Minibinder substitutions against a DUF4142 domain-containing protein

The target is a DUF4142 domain-containing protein from Pseudomonadota.

Target sequence: MKHSIRNVALSIAVFLSMASGMASAGVLNDATIFSIFDQANMADITTARIGIKKAHSKEVRELAQMVVADHEAVQHMGRELATKLGVTPLPPDNDKSVENLAKAIANLDGKNGAEFDKAYLLYEIGFHQSVIDAIKGALLPAIKDDQFKALMTKVLPGFEHHLAATKVAAKKLGIQVM

Starting binder sequence: MLVREILEYYGRDPDDPDLDPDKVASVIVFWVLMGKPSEEERRRIYESIKEEHGEEAAEKFLKKLKQ

Modelled complex:
Amino acid sequence: MKHSIRNVALSIAVFLSMASGMASAGVLNDATIFSIFDQANMADITTARIGIKKAHSKEVRELAQMVVADHEAVQHMGRELATKLGVTPLPPDNDKSVENLAKAIANLDGKNGAEFDKAYLLYEIGFHQSVIDAIKGALLPAIKDDQFKALMTKVLPGFEHHLAATKVAAKKLGIQVM
Amino acid sequence: MLVREILEYYGRDPDDPDLDPDKVASVIVFWVLMGKPSEEERRRIYESIKEEHGEEAAEKFLKKLKQ
């Protein structure tokens, strides 16, 4: 029980640290929001590729395949729009996203079998929840360009659908989530 | 057929009585956004939603896609 609680806390801390980059980035503008969005997609693609390789169950493998495909498409849409608008994405000050991704990779690489599946699904649940909260609470309110606001508005439900699908996979595997 | 498979892909039970037309439309709009289907494919998707989940879901799909 303490071990499981500690693992969930580590996953939550990783996600909150990604979101806290927004609070410590000074002024959020479209350039930093493009960068934050791109890094969130890259992080999820990276960990989902690990999921494809290491999944013990078909539930985790299929979920990871869905996440890679969708987040690659979403990342591409963000990069195309930034180019169209002439906006160069700029990492926020005190950006910890690379450090946090490295910690997530180390945690996932250290697990195998059913333990991997559990760690991956708990990570994905916390990650998607943190990204959804950041989009709703900070990113959408701060975006100035109407096309970028429209893009973010259109893709937000996809993060919610991924969260729902991840929770279904966890339930099917008997993994208790909050 | 297609709509059922898309819903299952995103972890939804197509036969869930609590799955409302707005949720169906939201899932299918996101699928379309990821794949950028042709106008013909969009028309077939609309008809499949209408047959499987009713006219309200199909109309919500069009409205959300336009946004």
């Amino acid at each position: 029980m303490k071990h499981s609680i500690r693992n969930v806390a580590l996953s939550i801390a990783v996600f909150l640290s990604m979101a806290s980059g927004m609070a410590s980035a000074g002024v959020l503008n479209d350039a930093t929001i493009f960068s934050i969005f791109d890094q969130a997609n890259m992080a999820d693609i990276t960990t989902a590729r690990i999921g494809i390789k290491k999944a013990h169950s078909k539930e985790v493998r299929e979920l990871a395949q869905m996440v890679v495909a969708d987040h690659e498409a979403v990342q591409h849409m963000g990069r195309e729009l930034a180019t169209k608008l002439g906006v160069t994405p700029l990492p926020p000050d005190n950006d910890k996203s690379v450090e946090n991704l490295a910690k997530a990779i180390a945690n996932l690489d250290g697990k195998n079998g059913a333990e991997f599946d559990k760690a991956y699904l708990l990570y994905e649940i916390g990650f998607h929840q943190s990204v959804i909260d950041a989009i709703k609470g900070a990113l959408l309110p701060a975006i100035k360009d109407d096309q970028f606001k429209a893009l973010m508005t259109k893709v937000l439900p996809g993060f919610e659908h991924h969260l729902a699908a991840t929770k279904v996979a966890a339930k099917k595997l008997g993994i208790q989530v909050m | 057929m297609l709509v059922r498979e898309i819903l299952e892909y995103y972890g939804r039970d197509p036969d869930d009585p609590d799955l409302d037309p707005d949720k169906v439309a939201s899932v299918i709009v996101f699928w379309v956004l990821m794949g950028k289907p042709s106008e013909e494919e969009r028309r077939r998707i609309y008809e499949s939603i209408k047959e499987e989940h009713g006219e309200e879901a199909a109309e919500k799909f069009l409205k959300k896609l336009k946004q």

Nothing here rests on measurement; every structure and outcome is a computed prediction.

1. The binder mutant Tyr10His/Leu33Ser ranks far worse than the starting design, which serves as the reference. Tyr10, in helix 1, packs against target Met66, His161 and His162 and hydrogen-bonds to Asp70, while Leu33, in helix 2, lies against target Met77 and Lys154. The mutant has no reliable pose, but histidine may fall short of the aspartate, and serine offers little nonpolar surface.

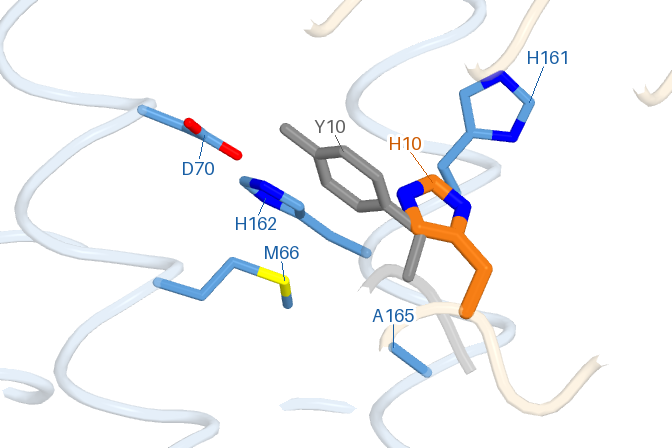
Tyr10His overlaid on the reference pose near target Met66, Asp70, His161 and His162, with the old side chain gray, the new one orange and target residues blue. These views use one predicted model apiece and draw its polar contacts as dashes; the description keeps to bonds found in a majority of the models.

2. Leu33Met/Lys36Leu comes out far behind in the prediction. Loop residue Lys36 has no steady contact to lose, so suspicion falls on replacing the branched leucine beside target Met77 and Lys154 with a more flexible chain. The docking is uncertain, however, and an effect on the binder's loop is also possible.

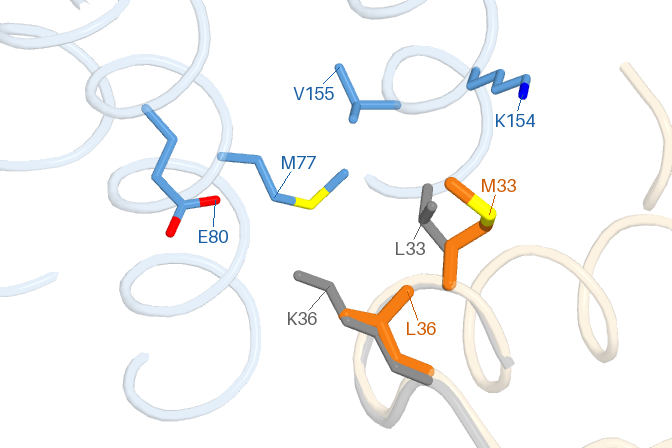
Leu33Met/Lys36Leu overlaid on the reference pose, with target Met77, Glu80 and Lys154.

3. Tyr9His/Met34Tyr is predicted to destabilize the complex severely. In the reference, Tyr9 rests on target Met66, and Met34 fits against target Asp70, Ala73, Val74 and Met77. A rigid ring may follow that helical surface less well than methionine does, and histidine is a more polar partner for Met66, but there is no dependable pose to check either idea.

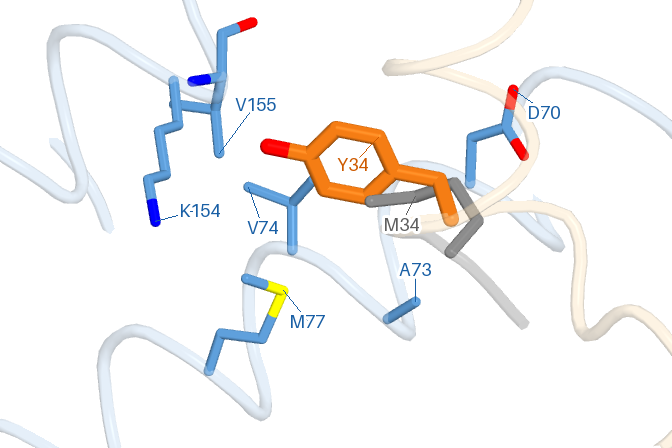
Met34Tyr on the reference pose, beside target Asp70, Ala73, Val74 and Met77.

4. Tyr10Met/Arg12Ser is expected to hurt badly. Loop residue Arg12 only grazes target His161 and Ala164, whereas methionine at position 10 removes both the ring and the hydroxyl that bonds to target Asp70. That looks the likelier cost, though the mutant cannot be placed with confidence.

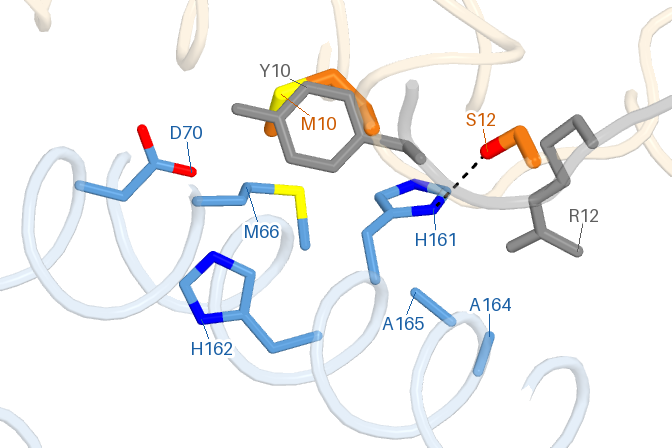
Tyr10Met/Arg12Ser with target Met66, Asp70, His161 and Ala164.

5. Tyr10Arg/Arg12Phe also ranks far worse. Arginine at position 10 could in principle pair with target Asp70, yet no convincing arrangement emerges. Charge may be a poor replacement for the tyrosine's packing, or phenylalanine may not suit the binder's loop.

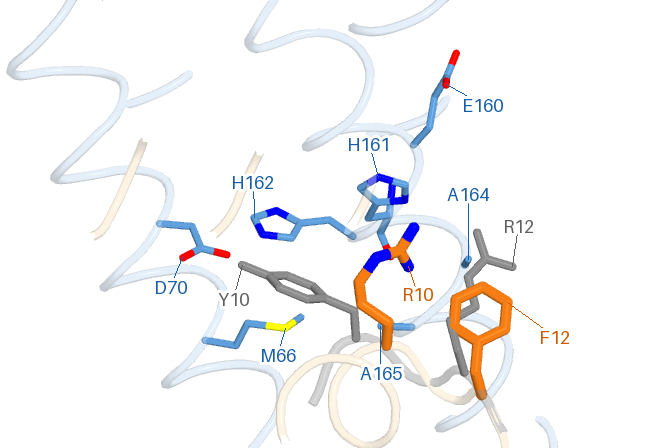
Tyr10Arg/Arg12Phe on the reference pose, near target Met66, Asp70, Glu160 and His161.

6. Arg12Met/Val27Ser comes out behind in the prediction. Both original side chains meet target His161, Val27 packing against it from helix 2 and Arg12 just brushing it. The new contacts are uncertain, but serine would plausibly give the imidazole less nonpolar support than valine.

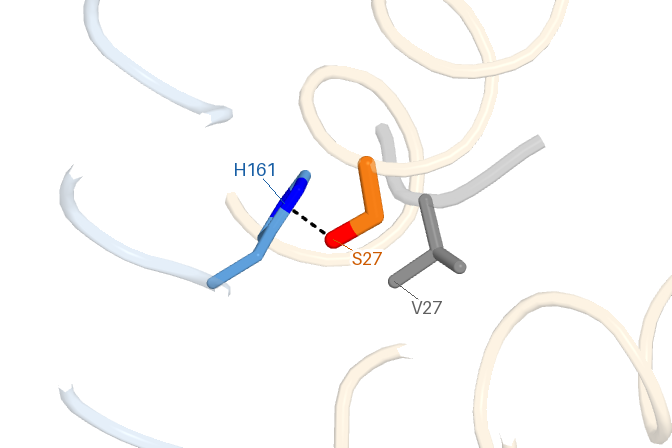
Val27Ser beside target His161.

7. With Tyr9Val/Leu33Phe, the design ranks worse than the reference. Valine may not reach target Met66 as Tyr9 does, and phenylalanine may be awkwardly large where Leu33 meets target Met77 and Lys154. Both are inferences from the reference, since the mutant's position is unresolved.

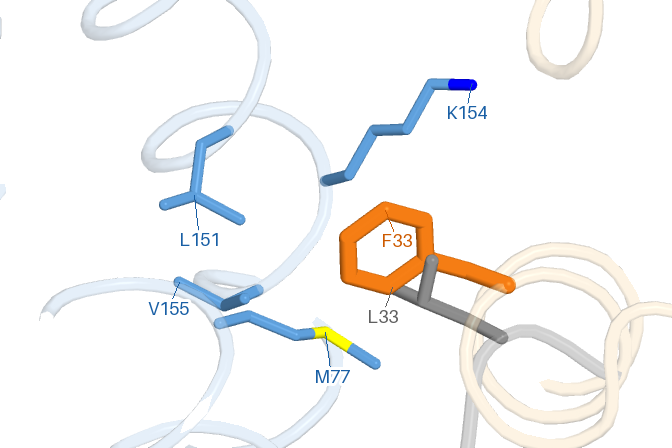
Leu33Phe among target Met77, Leu151, Lys154 and Val155.

8. Arg12His/Val27His is predicted to be strongly destabilizing. It would put new imidazoles close to target His161, one in place of the compact valine that packs there. Crowding or added polarity could be responsible, although the model settles on no clear binding mode.

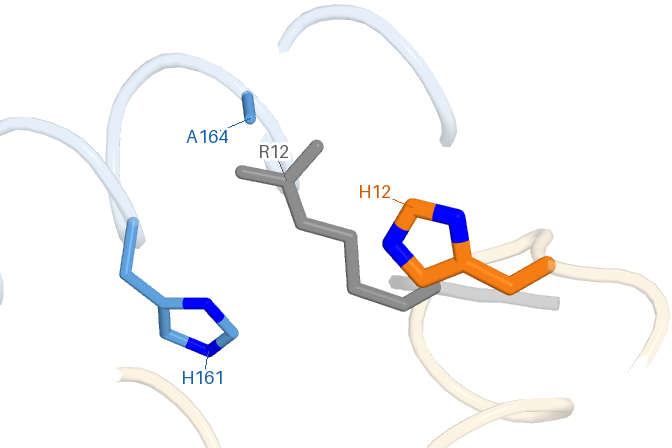
Arg12His with target His161 and Ala164.

9. Leu65Gln/Gln67Glu falls far behind in the prediction. Terminal Gln67 has a backbone hydrogen bond with target Lys154, which glutamate need not break, and Leu65 in helix 4 makes no lasting target contact. These contacts do not explain the result or the lack of a reliable pose; perhaps the leucine supports the binder's own fold.

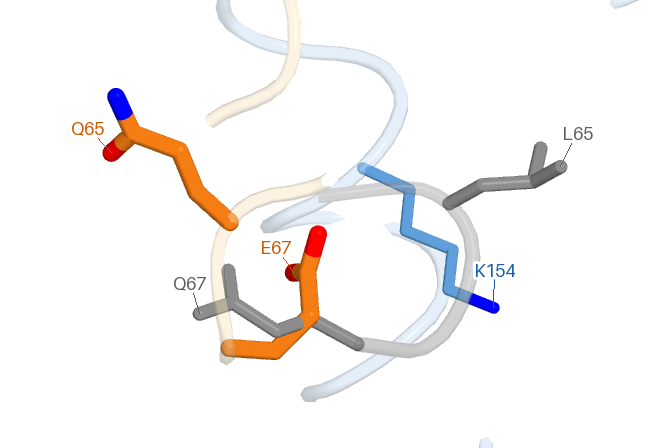
Leu65Gln/Gln67Glu overlaid on the reference pose, with target Lys154.

10. Lys23Pro/Gln67Arg is expected to hurt a great deal. Lys23 does not steadily engage the target, but proline could distort helix 2, which carries much of the interface. Arginine at position 67 would also bring positive charge toward target Lys154. With the docking undefined, either remains possible.

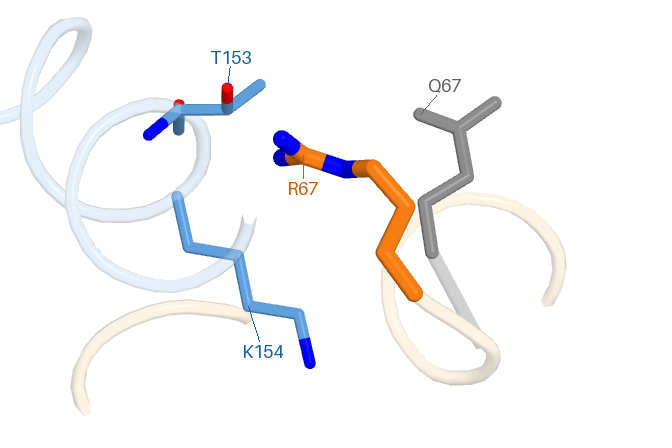
Gln67Arg on the reference pose, near target Thr153 and Lys154.

11. Phe30Trp/Gly35Arg ranks far better and becomes the reference. In helix 2, Trp30 keeps the phenylalanine's packing against target Asp70, Val74, Gly158 and His161, extends it to Val155, and adds a hydrogen bond to Asp70, for which the indole NH is a natural donor. Arg35 forms a salt bridge with the same aspartate, where glycine had no steady contact. Binder Tyr10 gives up its packing on target His161, apparently an affordable loss. Both substitutions are carried forward, and the gain belongs to the pair.

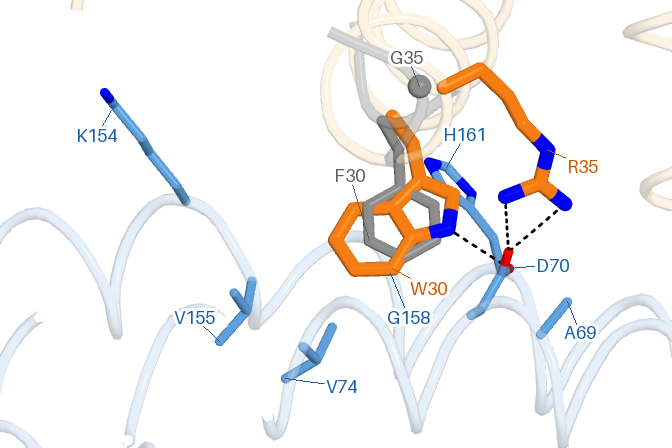
Phe30Trp/Gly35Arg with target Asp70, Val74, Val155, Gly158 and His161.

12. Gly11Ile/Trp30Phe comes out far behind the new reference in the prediction. Returning to phenylalanine removes the indole's hydrogen bond to target Asp70, and no trustworthy pose remains even with binder Arg35 present. Isoleucine may contribute too, by restricting the loop where Gly11 lightly touches target Ala165 and Val168.

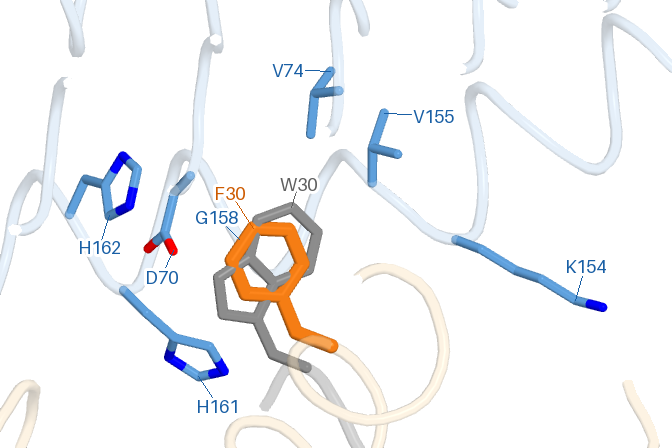
Trp30Phe among target Asp70, Val74, Val155, Gly158 and His161.

13. Tyr10Trp/Gln67Arg is predicted to destabilize the complex greatly. Tyr10 in this reference packs against target Met66 and Asp70 and hydrogen-bonds to the latter. Tryptophan is bulkier and holds its donor elsewhere, so it may not reproduce that fit. The pose is unclear, though, and Gln67Arg, near target Lys154, also appears in mutant 10 and could share the blame.

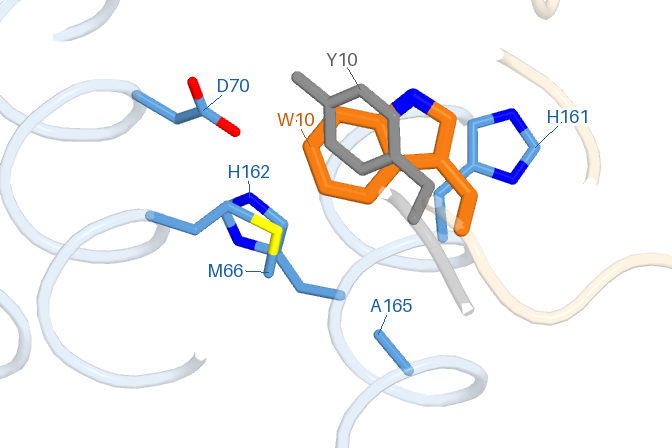
Tyr10Trp with target Met66, Asp70, His161 and His162.

14. Arg12Phe/Trp30Phe ranks far worse, with no well-defined complex. Arg12 has only glancing contact with target His161 and Ala164, so the loss of Trp30's interactions with target Asp70 and Val155 is the more obvious explanation. That agrees with mutant 12, although neither tests the reversion alone.

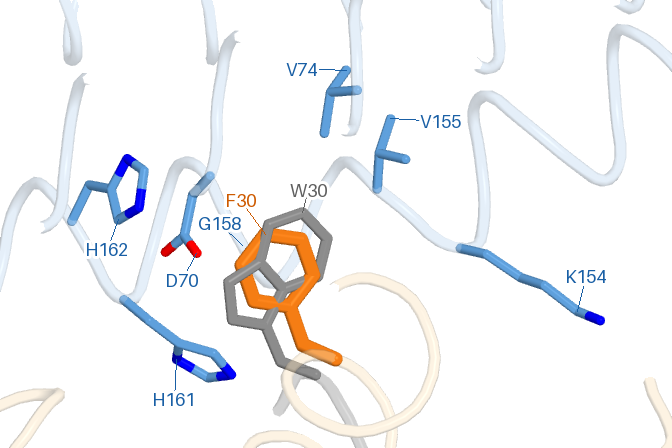
Trp30Phe beside target Asp70, Val74, Val155 and His161.

15. Arg12Trp/Leu33Arg is expected to hurt severely. Trp12 finds no steady contact in place of the arginine's slight ones. Arg33 still lies against target Lys154, but now sets like charges together and loses the leucine's contact with target Met77. Binder Met34 also comes off target Ala73. Repulsion and poorer nonpolar packing are plausible causes.

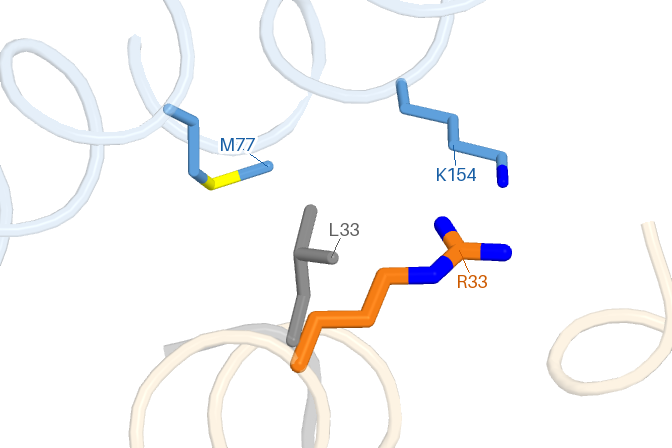
Leu33Arg with target Met77 and Lys154.

16. For Met34His/Arg35Asn, the ranking is far worse. Histidine is more polar and less pliable than the methionine covering target Asp70, Ala73 and Val74, and neutral asparagine cannot keep the salt bridge to Asp70. The mutant docks ambiguously, and the two effects cannot be separated.

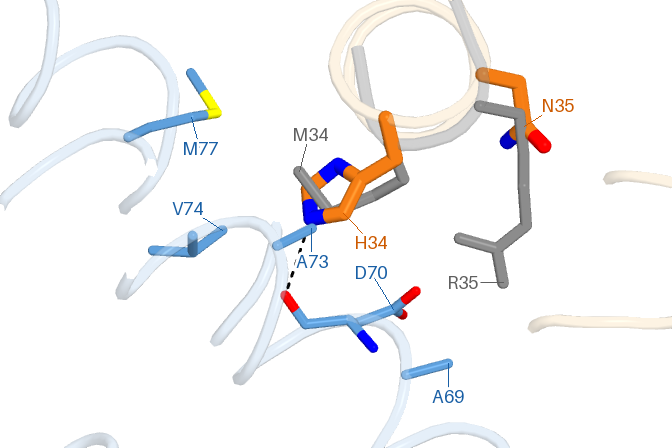
Met34His/Arg35Asn near target Ala69, Asp70, Ala73 and Val74.

17. Tyr10Glu/Val27Ser lands far behind in the prediction. No secure pose is found, but glutamate would face target Asp70 with a like charge where tyrosine donates a hydrogen bond. Serine, as in mutant 6, would probably thin the packing against target His161.

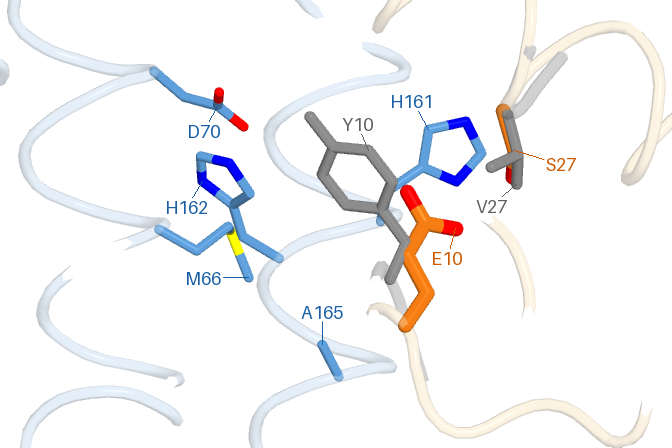
Tyr10Glu/Val27Ser on the reference pose, with target Met66, Asp70 and His161.

18. Gly11Lys/Arg35Lys comes out ahead in the prediction, and both substitutions are kept. Where Gly11 only skims target Ala165 and Val168, Lys11 packs against both and reaches target Leu63 and Ala169, presumably using its long aliphatic stem. Lys35 loses the salt bridge to target Asp70 and barely meets Ala69. The added loop packing seems to outweigh that loss, which suggests the salt bridge is dispensable in this setting.

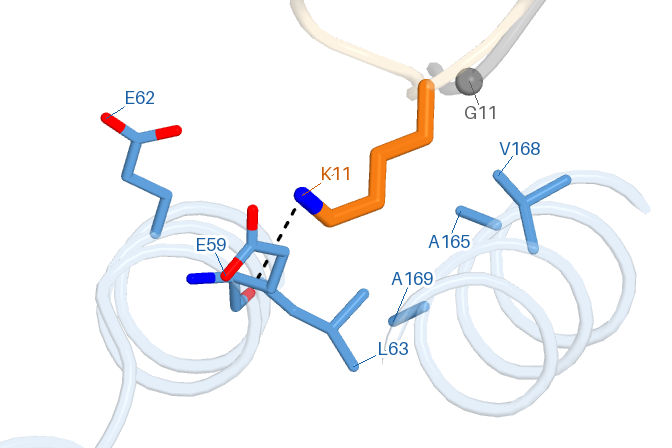
Gly11Lys among target Glu59, Glu62, Leu63, Ala165, Val168 and Ala169.

The best design is mutant 18, which differs from the start by Gly11Lys/Phe30Trp/Gly35Lys. It ranks far better than the starting binder, and its interface is predicted with confidence.

Final binder sequence: MLVREILEYYKRDPDDPDLDPDKVASVIVWWVLMKKPSEEERRRIYESIKEEHGEEAAEKFLKKLKQ

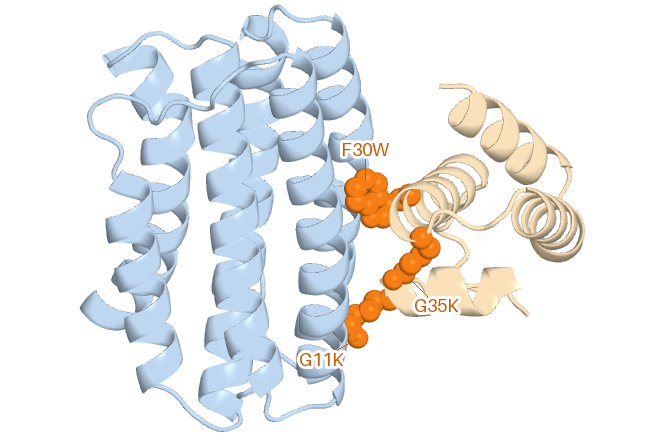
The whole final complex, with the target pale blue, the binder pale orange and the side chains that differ from the start as orange spheres.

The predictions favor a binder that covers nonpolar patches on the target's helices while offering hydrogen bonds to target Asp70. Binder Tyr10 and Trp30 do both, with the tryptophan spanning target Val74, Val155, Gly158 and His161. At binder position 11, a long, flexible side chain such as lysine reaches target Leu63, Ala165, Val168 and Ala169. Around these, the binder retains Tyr9 against target Met66, the hydrogen-bonding Ser26 and compact Val27 at target His161, Leu33 on target Met77 and Lys154, and a pliable Met34 over target Asp70, Ala73 and Val74. Binder position 35 is basic in both improved designs, but need not form a salt bridge.

The predictions disfavor replacing binder Tyr10 or Trp30, making binder positions 27, 33 or 34 polar or bulkier, putting positive charge beside target Lys154, and introducing proline into helix 2. Every mutant carries two substitutions, so these preferences for individual positions remain inferences.